# Minibinder design against a zinc metalloprotease

Target, a zinc metalloprotease: MTIDYSKLSVAEIMTKDVMSVGENTTIVDLLKLFRKYHYHSYPVISQTGELVGIISEDIVLEILMFNQMPAYEHTLLSVIRSCSDVAGGIMTTHPVTVSQDASLSETADLMLKHHVHRVYVVDKGKLVGILSKRDIVNEICKRRE

Starting binder: SELESLQYAAKMMKRLLKNHNFHMDFDLGPTSLTVKVYEVDRDGNLKLIVDEDRPNGTIKEFDKKLAEIFIDVMKRQ

The predicted pose of the binder on its target:
């Protein structure tokens, strides 16, 4: 049986309850979140719910280790991040996203092209969900049963 | 790319400096960098404090130079 994954939308299988942080979330609060939950990154949303960036454990580690690095290894971005105490000042921008109406096949192609394990789902710029490669694989396996 | 990443960082630098009463103008290309930083007083008057012109260089060199400028300017607080 061949299933047409171009007809299946992201909205049908995405995780809607996405734990996120605000642009003004402090570094201290971010550390608490990384200690408490198993997530390796958090989406950053604006006050209006727009997805504006991502905070990964890698960024937090770079900030914690900043004074351990020799000065010649410092980049402009690392210096800026070391001077900021909120998510908006340290986040990476331009996360890989899809619309909730995007197909699973389009989303899988995007993940493979950009070498990412998950994408954030947006509707008119607002974060509405998250989808991983595992979610797509699990859905395919489920439908072949 | 390295250039796009540094342009993003420079725009963040400009935004942060503005919050501390510094104005930065910059032009960053693949082989050239110009940057001027001004101290802004209460009346809005500008005093030039950094004037760097690098007509031939690499992105890595510009990255390091911008980092040094940022540190030096922020020490003036």

All structures and binding outcomes here are computed predictions, and none is an experimental measurement.

1. The first design makes the swap A10V in helix 1 of the binder, where the alanine only grazes target L76. Predicted affinity is about unchanged, so the starting sequence stays the running best. The valine also just brushes L76, which suggests that its extra bulk finds little to rest on.

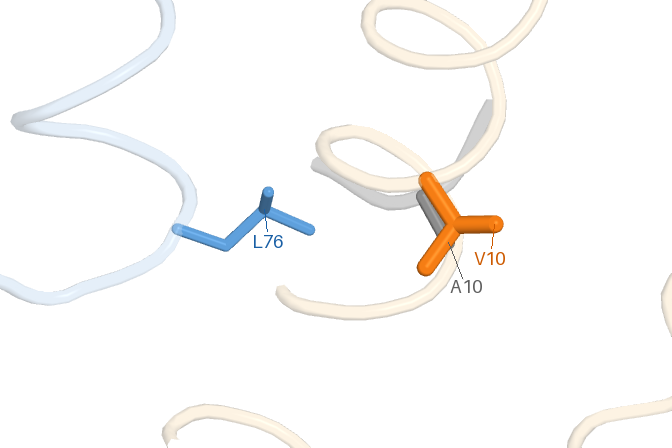
A10V beside target L76, with the old side chain in gray, the new one in orange and the target in blue. Each close-up shows one of several predicted models, with close polar atoms joined by dashes; the text goes by what most predictions agree on, which may be fewer bonds.

2. M12Q+A67F changes both binder helices. M12 in helix 1 lies against target L77 and I80, and A67 in helix 2 against target L76. The pair is predicted to weaken binding and is dropped. The model cannot place this binder reliably, so its contacts are unknown. A polar glutamine may suit the hydrophobic patch poorly, or the phenyl ring may crowd L76.

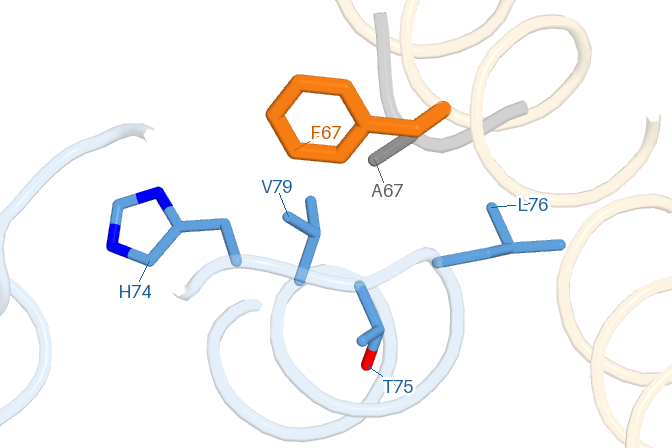
A67F with target H74, T75, L76 and V79.

3. A9P+H20R alters helix 1, where A9 touches target L76 and L77 and H20 has no consistent partner. This design is less likely to bind, by the model, and is set aside. No dependable pose emerges. Proline lacks the backbone NH that a helix uses for hydrogen bonding, making it a plausible cause, but its effect cannot be separated from the arginine's.

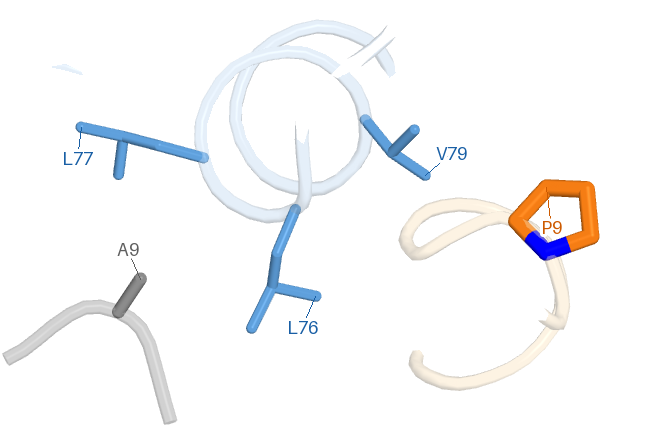
A9P laid onto the earlier design's pose, near target L76, L77 and V79.

4. F70Y adds a hydroxyl to a helix 2 ring that rests on target V79, I80 and C83. The modelled interaction is about as strong as before, and the running best keeps F70. The tyrosine retains only the contact with I80. The lost contacts might have been expected to cost something, so they do not explain the level result.

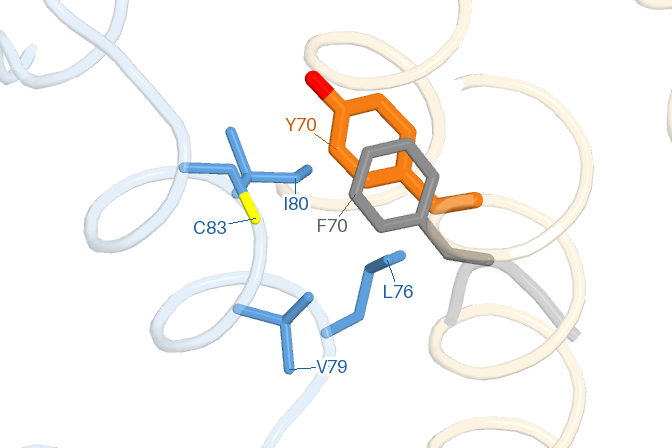
F70Y among target L76, V79, I80 and C83.

5. L6I replaces a helix 1 leucine that leans on target L76 with its isomer. Predicted binding hardly moves, and the swap is not kept. The isoleucine has no lasting contact with the target, which suggests that this contact with L76 contributes little in the starting design.

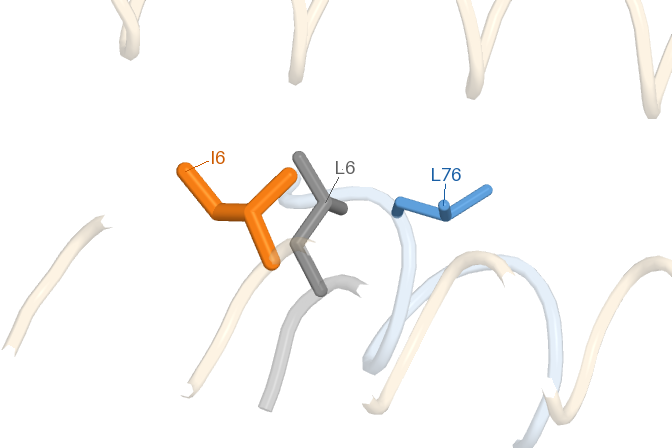
L6I next to target L76.

6. L6M+M13R changes two helix 1 residues that both touch target L76. Predicted affinity decreases, and neither swap is carried forward. The binder's position is too uncertain to read contacts from. A charged arginine beside a leucine would be costly to bury, a reasonable explanation, although the methionine at position 6 may share the blame.

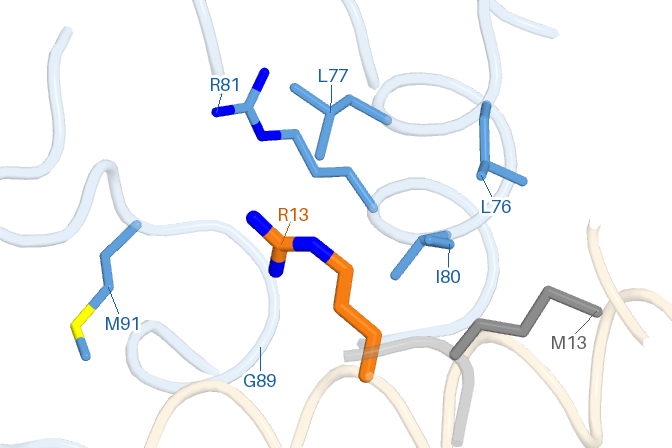
M13R with target L76, L77, I80, R81, G89 and M91.

7. A9W+D63I puts a bulky hydrophobic residue on each helix. Binder A9 sits against target L76 and L77, while D63 in helix 2 touches target T75 and hydrogen-bonds to the backbone of L76. The design is predicted to bind more weakly and is discarded. The model settles on no clear arrangement. Tryptophan may be too large for its site, and an isoleucine side chain cannot hydrogen-bond, but neither effect is isolated.

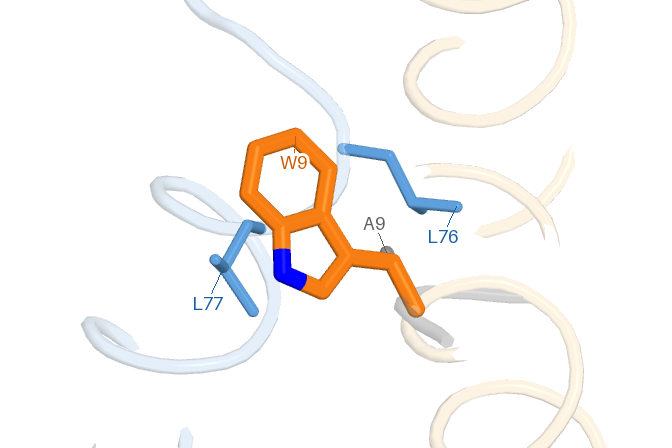
A9W overlaid on the earlier design's pose, beside target L76 and L77.

8. D63S, on its own, shortens the binder side chain that meets target T75 and the L76 backbone, and removes its charge. By the model, this design is about as likely to bind as the running best, which keeps D63. Its pose is uncertain, so whether serine preserves the hydrogen bond is unknown. The negative charge appears dispensable at this stage.

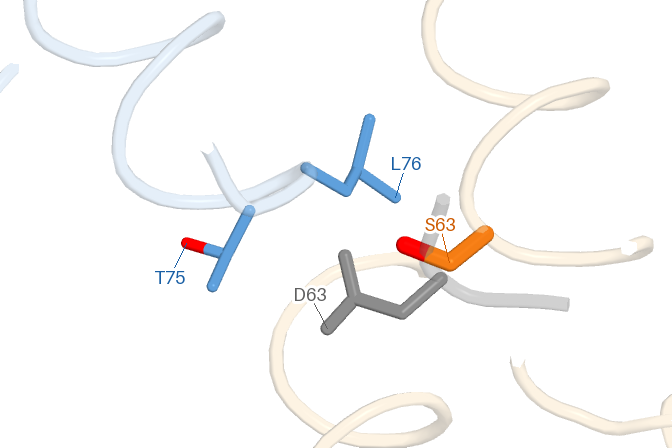
D63S near target T75 and L76.

9. D63S+L66R repeats the serine swap and also replaces binder L66, a helix 2 residue in contact with target L76. The modelled interaction gets weaker, and the running best stands. There is no trustworthy pose to inspect. Since D63S alone makes little difference, L66R is the likely cause, at least alongside the serine, perhaps because it brings a charge to the hydrophobic surface around L76.

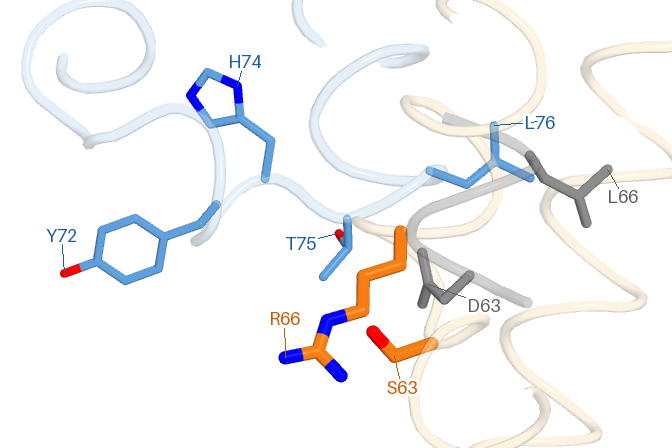
D63S+L66R laid onto the earlier design's pose, with target Y72, H74, T75 and L76.

10. A9L+A67T enlarges two binder alanines: A9, which meets target L76 and L77, and A67, which meets L76. Predicted affinity stays roughly level, and the pair is not adopted. The new contacts cannot be assigned with confidence. Both swaps may be tolerated, or a gain from one may offset a loss from the other.

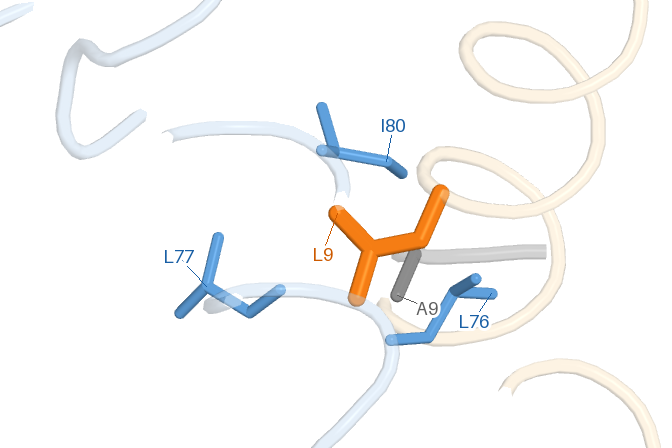
A9L with target L76, L77 and I80.

11. D63S+I71A combines the serine swap near target T75 with a trimmed helix 2 isoleucine, which touches target V79. The swaps are predicted to weaken binding and are left behind. The model gives no reliable placement, but comparison with D63S alone points to I71A. Alanine is probably too short to cover V79 as isoleucine does.

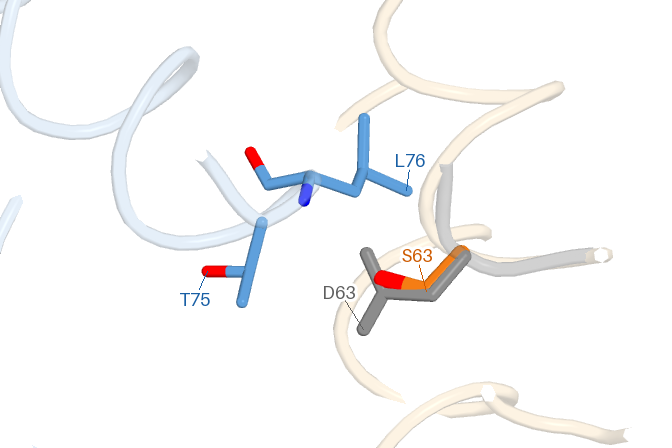
D63S superimposed on the earlier design's pose, by target T75 and L76.

12. D63E+L66F enlarges two helix 2 residues while keeping their character. D63 contacts target T75 and the L76 backbone, and L66 lies against L76. Predicted binding is essentially the same, so the starting sequence remains the running best. E63 keeps the hydrogen bond and touches both T75 and L76, and F66 still meets L76. Elsewhere, binder Y8 gains target L77 and a hydrogen bond to the T93 backbone, and binder M13 reaches target I80. However, binder M12 and L16 lose I80 and A67 loses L76, so gains and losses may cancel.

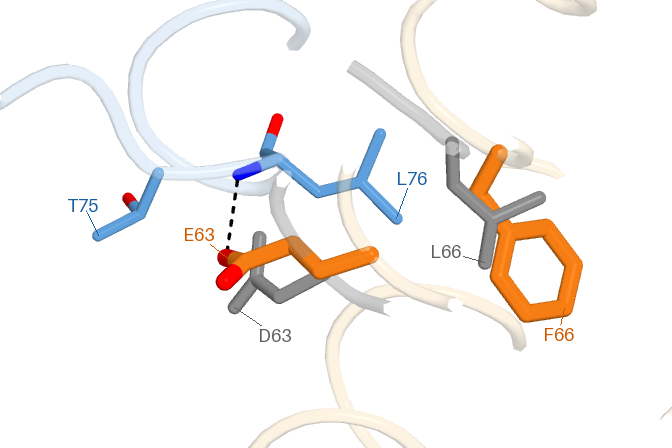
D63E+L66F beside target T75 and L76.

13. A9I puts a branched hydrophobic side chain in place of the helix 1 alanine that touches target L76 and L77. Predicted affinity increases greatly, and this design becomes the running best. The pose shifts, with I9 reaching target F66, M69 and H74 as well as L76 and L77. Binder Y8 gains target F66 and M69, binder M12 trades target L77 for I63, and binder L16 leaves target I80. Isoleucine seems to fill a largely hydrophobic hollow that alanine leaves open. Shape may matter as well as size, since leucine here brings no gain in design 10, though A67T clouds that comparison.

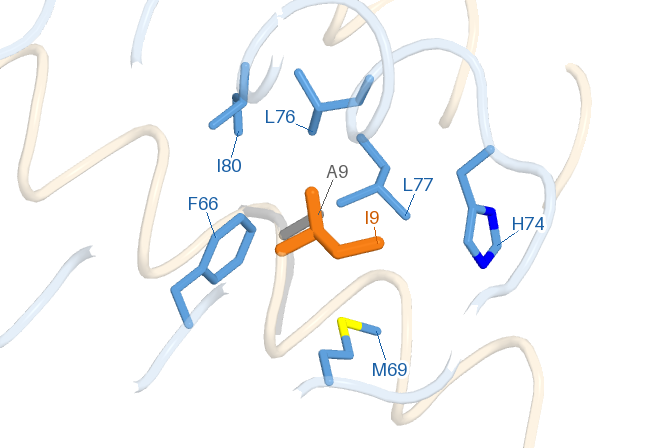
A9I with target F66, M69, H74, L76, L77 and I80, the old binder laid onto the new pose.

14. N19H+F70M is made on the A9I binder. In this pose, N19 in helix 1 hydrogen-bonds to the backbone of target I90, touches M91 and T92, and forms a backbone-to-backbone hydrogen bond with T93. Binder F70 covers target V79, I80 and C83. The design is predicted to bind much more weakly and is dropped. H19 holds no stable contact, whereas M70 keeps the ring's partners and adds target L76. The binder also moves: Y8 loses target F66 and M69 and I9 loses F66, while binder L16 gains target I80 and binder M74 gains target C83. Losing the asparagine's hydrogen bonds is the likelier cause, but neither swap is tested alone.

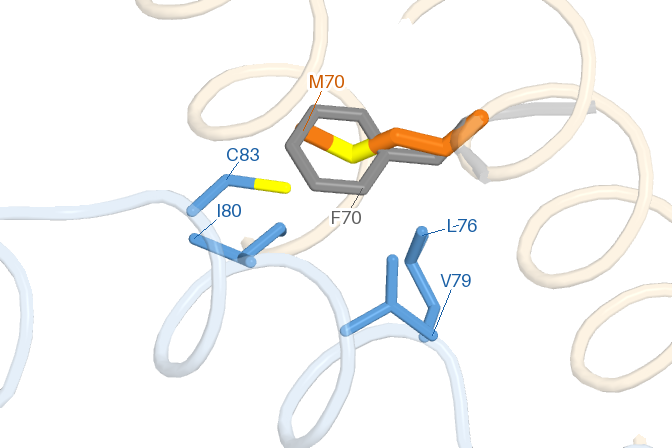
F70M with target L76, V79, I80 and C83, the old binder laid onto the new pose.

15. I9M+A10E changes neighbors in helix 1. I9 nestles among target F66, M69, H74, L76 and L77, and A10 only skims L76. The modelled interaction gets far weaker, so the A9I binder stays the running best. No well-defined pose is found. Flexible, unbranched methionine may fill the hollow less snugly than isoleucine, glutamate may bring an unfavorable charge close to L76, or both.

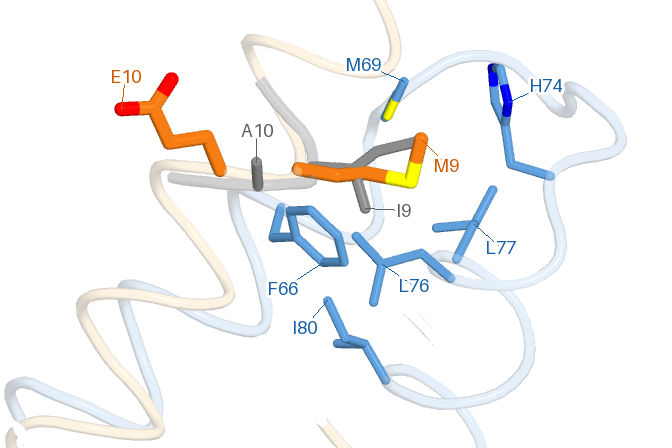
I9M+A10E laid onto the earlier design's pose, among target F66, M69, H74, L76, L77 and I80.

16. L16I+H20K lies toward the end of helix 1. L16 touches target I90, while H20 hydrogen-bonds to the backbone of target G89 and rests against T93. The pair is predicted to strengthen binding, and both swaps join A9I in the running best. I16 still contacts I90, and K20 now hydrogen-bonds to the backbone of target G88 and M91. Lysine's long, flexible chain may bring its amino group to these carbonyls more easily, although the isoleucine could also contribute.

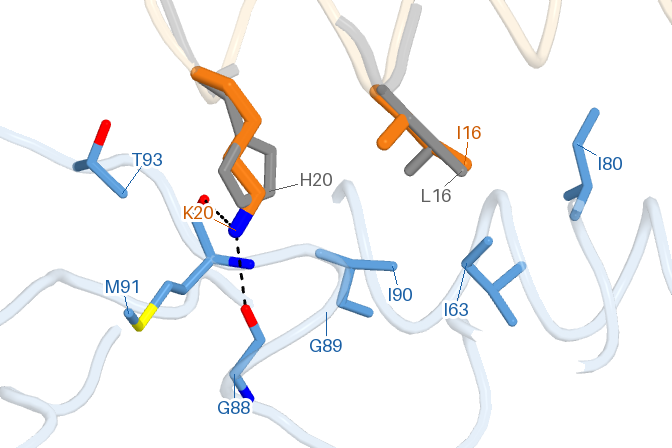
L16I+H20K with target I63, I80, G88, G89, I90, M91 and T93.

17. R42F+K64E changes a binder loop arginine with no regular target partner and a helix 2 lysine that lightly brushes target T75. The design is predicted to bind more tightly, and both swaps are kept. F42 lies against target H114, while E64 still makes only glancing contact with T75. Binder E2 also gains target Y72, and binder L6 gains target H74 and L76. The aromatic contact with H114 may extend the interface, but the charge reversal at position 64 could matter too, so the credit cannot be divided.

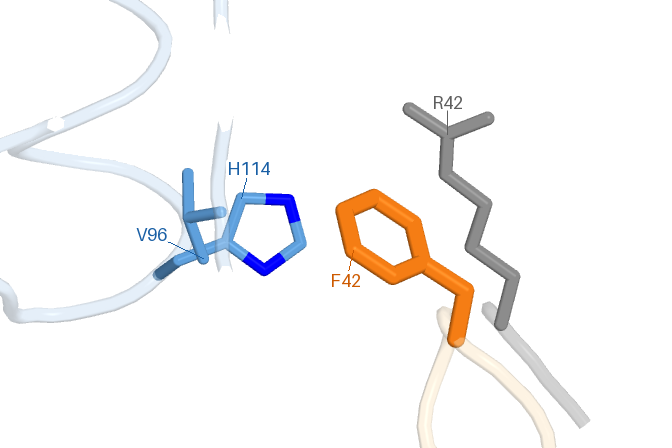
R42F near target V96 and H114.

The best design overall carries A9I+L16I+H20K+R42F+K64E. It is predicted to bind far more tightly than the starting binder, and the model is confident in its interface.

Final binder: SELESLQYIAKMMKRILKNKNFHMDFDLGPTSLTVKVYEVDFDGNLKLIVDEDRPNGTIKEFDEKLAEIFIDVMKRQ

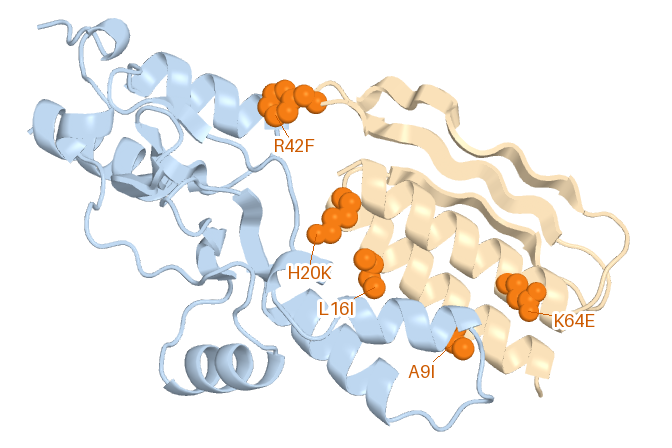
The whole final complex, with the target in pale blue, the binder in pale orange and the side chains that differ from the start as orange spheres.

The predictions favor a binder that surrounds target L76 and its hydrophobic neighbors with nonpolar side chains from both helices. The clearest preference is for isoleucine at binder position 9, which ends up against target F66, H74, L76 and L77 and is the only swap to raise predicted affinity on its own. Binder L6, Y8, M12 and M13 extend this face on helix 1. On helix 2, L66, A67, F70 and I71 together cover target L76, V79, I80 and C83. In the starting design, tyrosine is tolerated at position 70 and isoleucine at position 6.

Around that core, the predictions favor polar side chains that reach the target's backbone. Binder N19 and K20 bond to the stretch from target G88 to T93, with binder I16 resting on target I90 alongside. Binder D63 bonds to the backbone of target T75 and L76, although its charge seems optional in the starting design. The final model also has salt bridges from binder R15 to target E62 and from binder D43 to target K113, neither probed by a swap, and an aromatic ring at binder position 42 against target H114.

The predictions disfavor arginine at binder positions 13 and 66, proline or tryptophan at 9, and alanine at 71. They also go against M12Q+A67F and, strongly, against I9M+A10E and N19H+F70M. All of these warnings come from paired swaps, and those on L66R and I71A are the best supported because their partner swap changes little alone.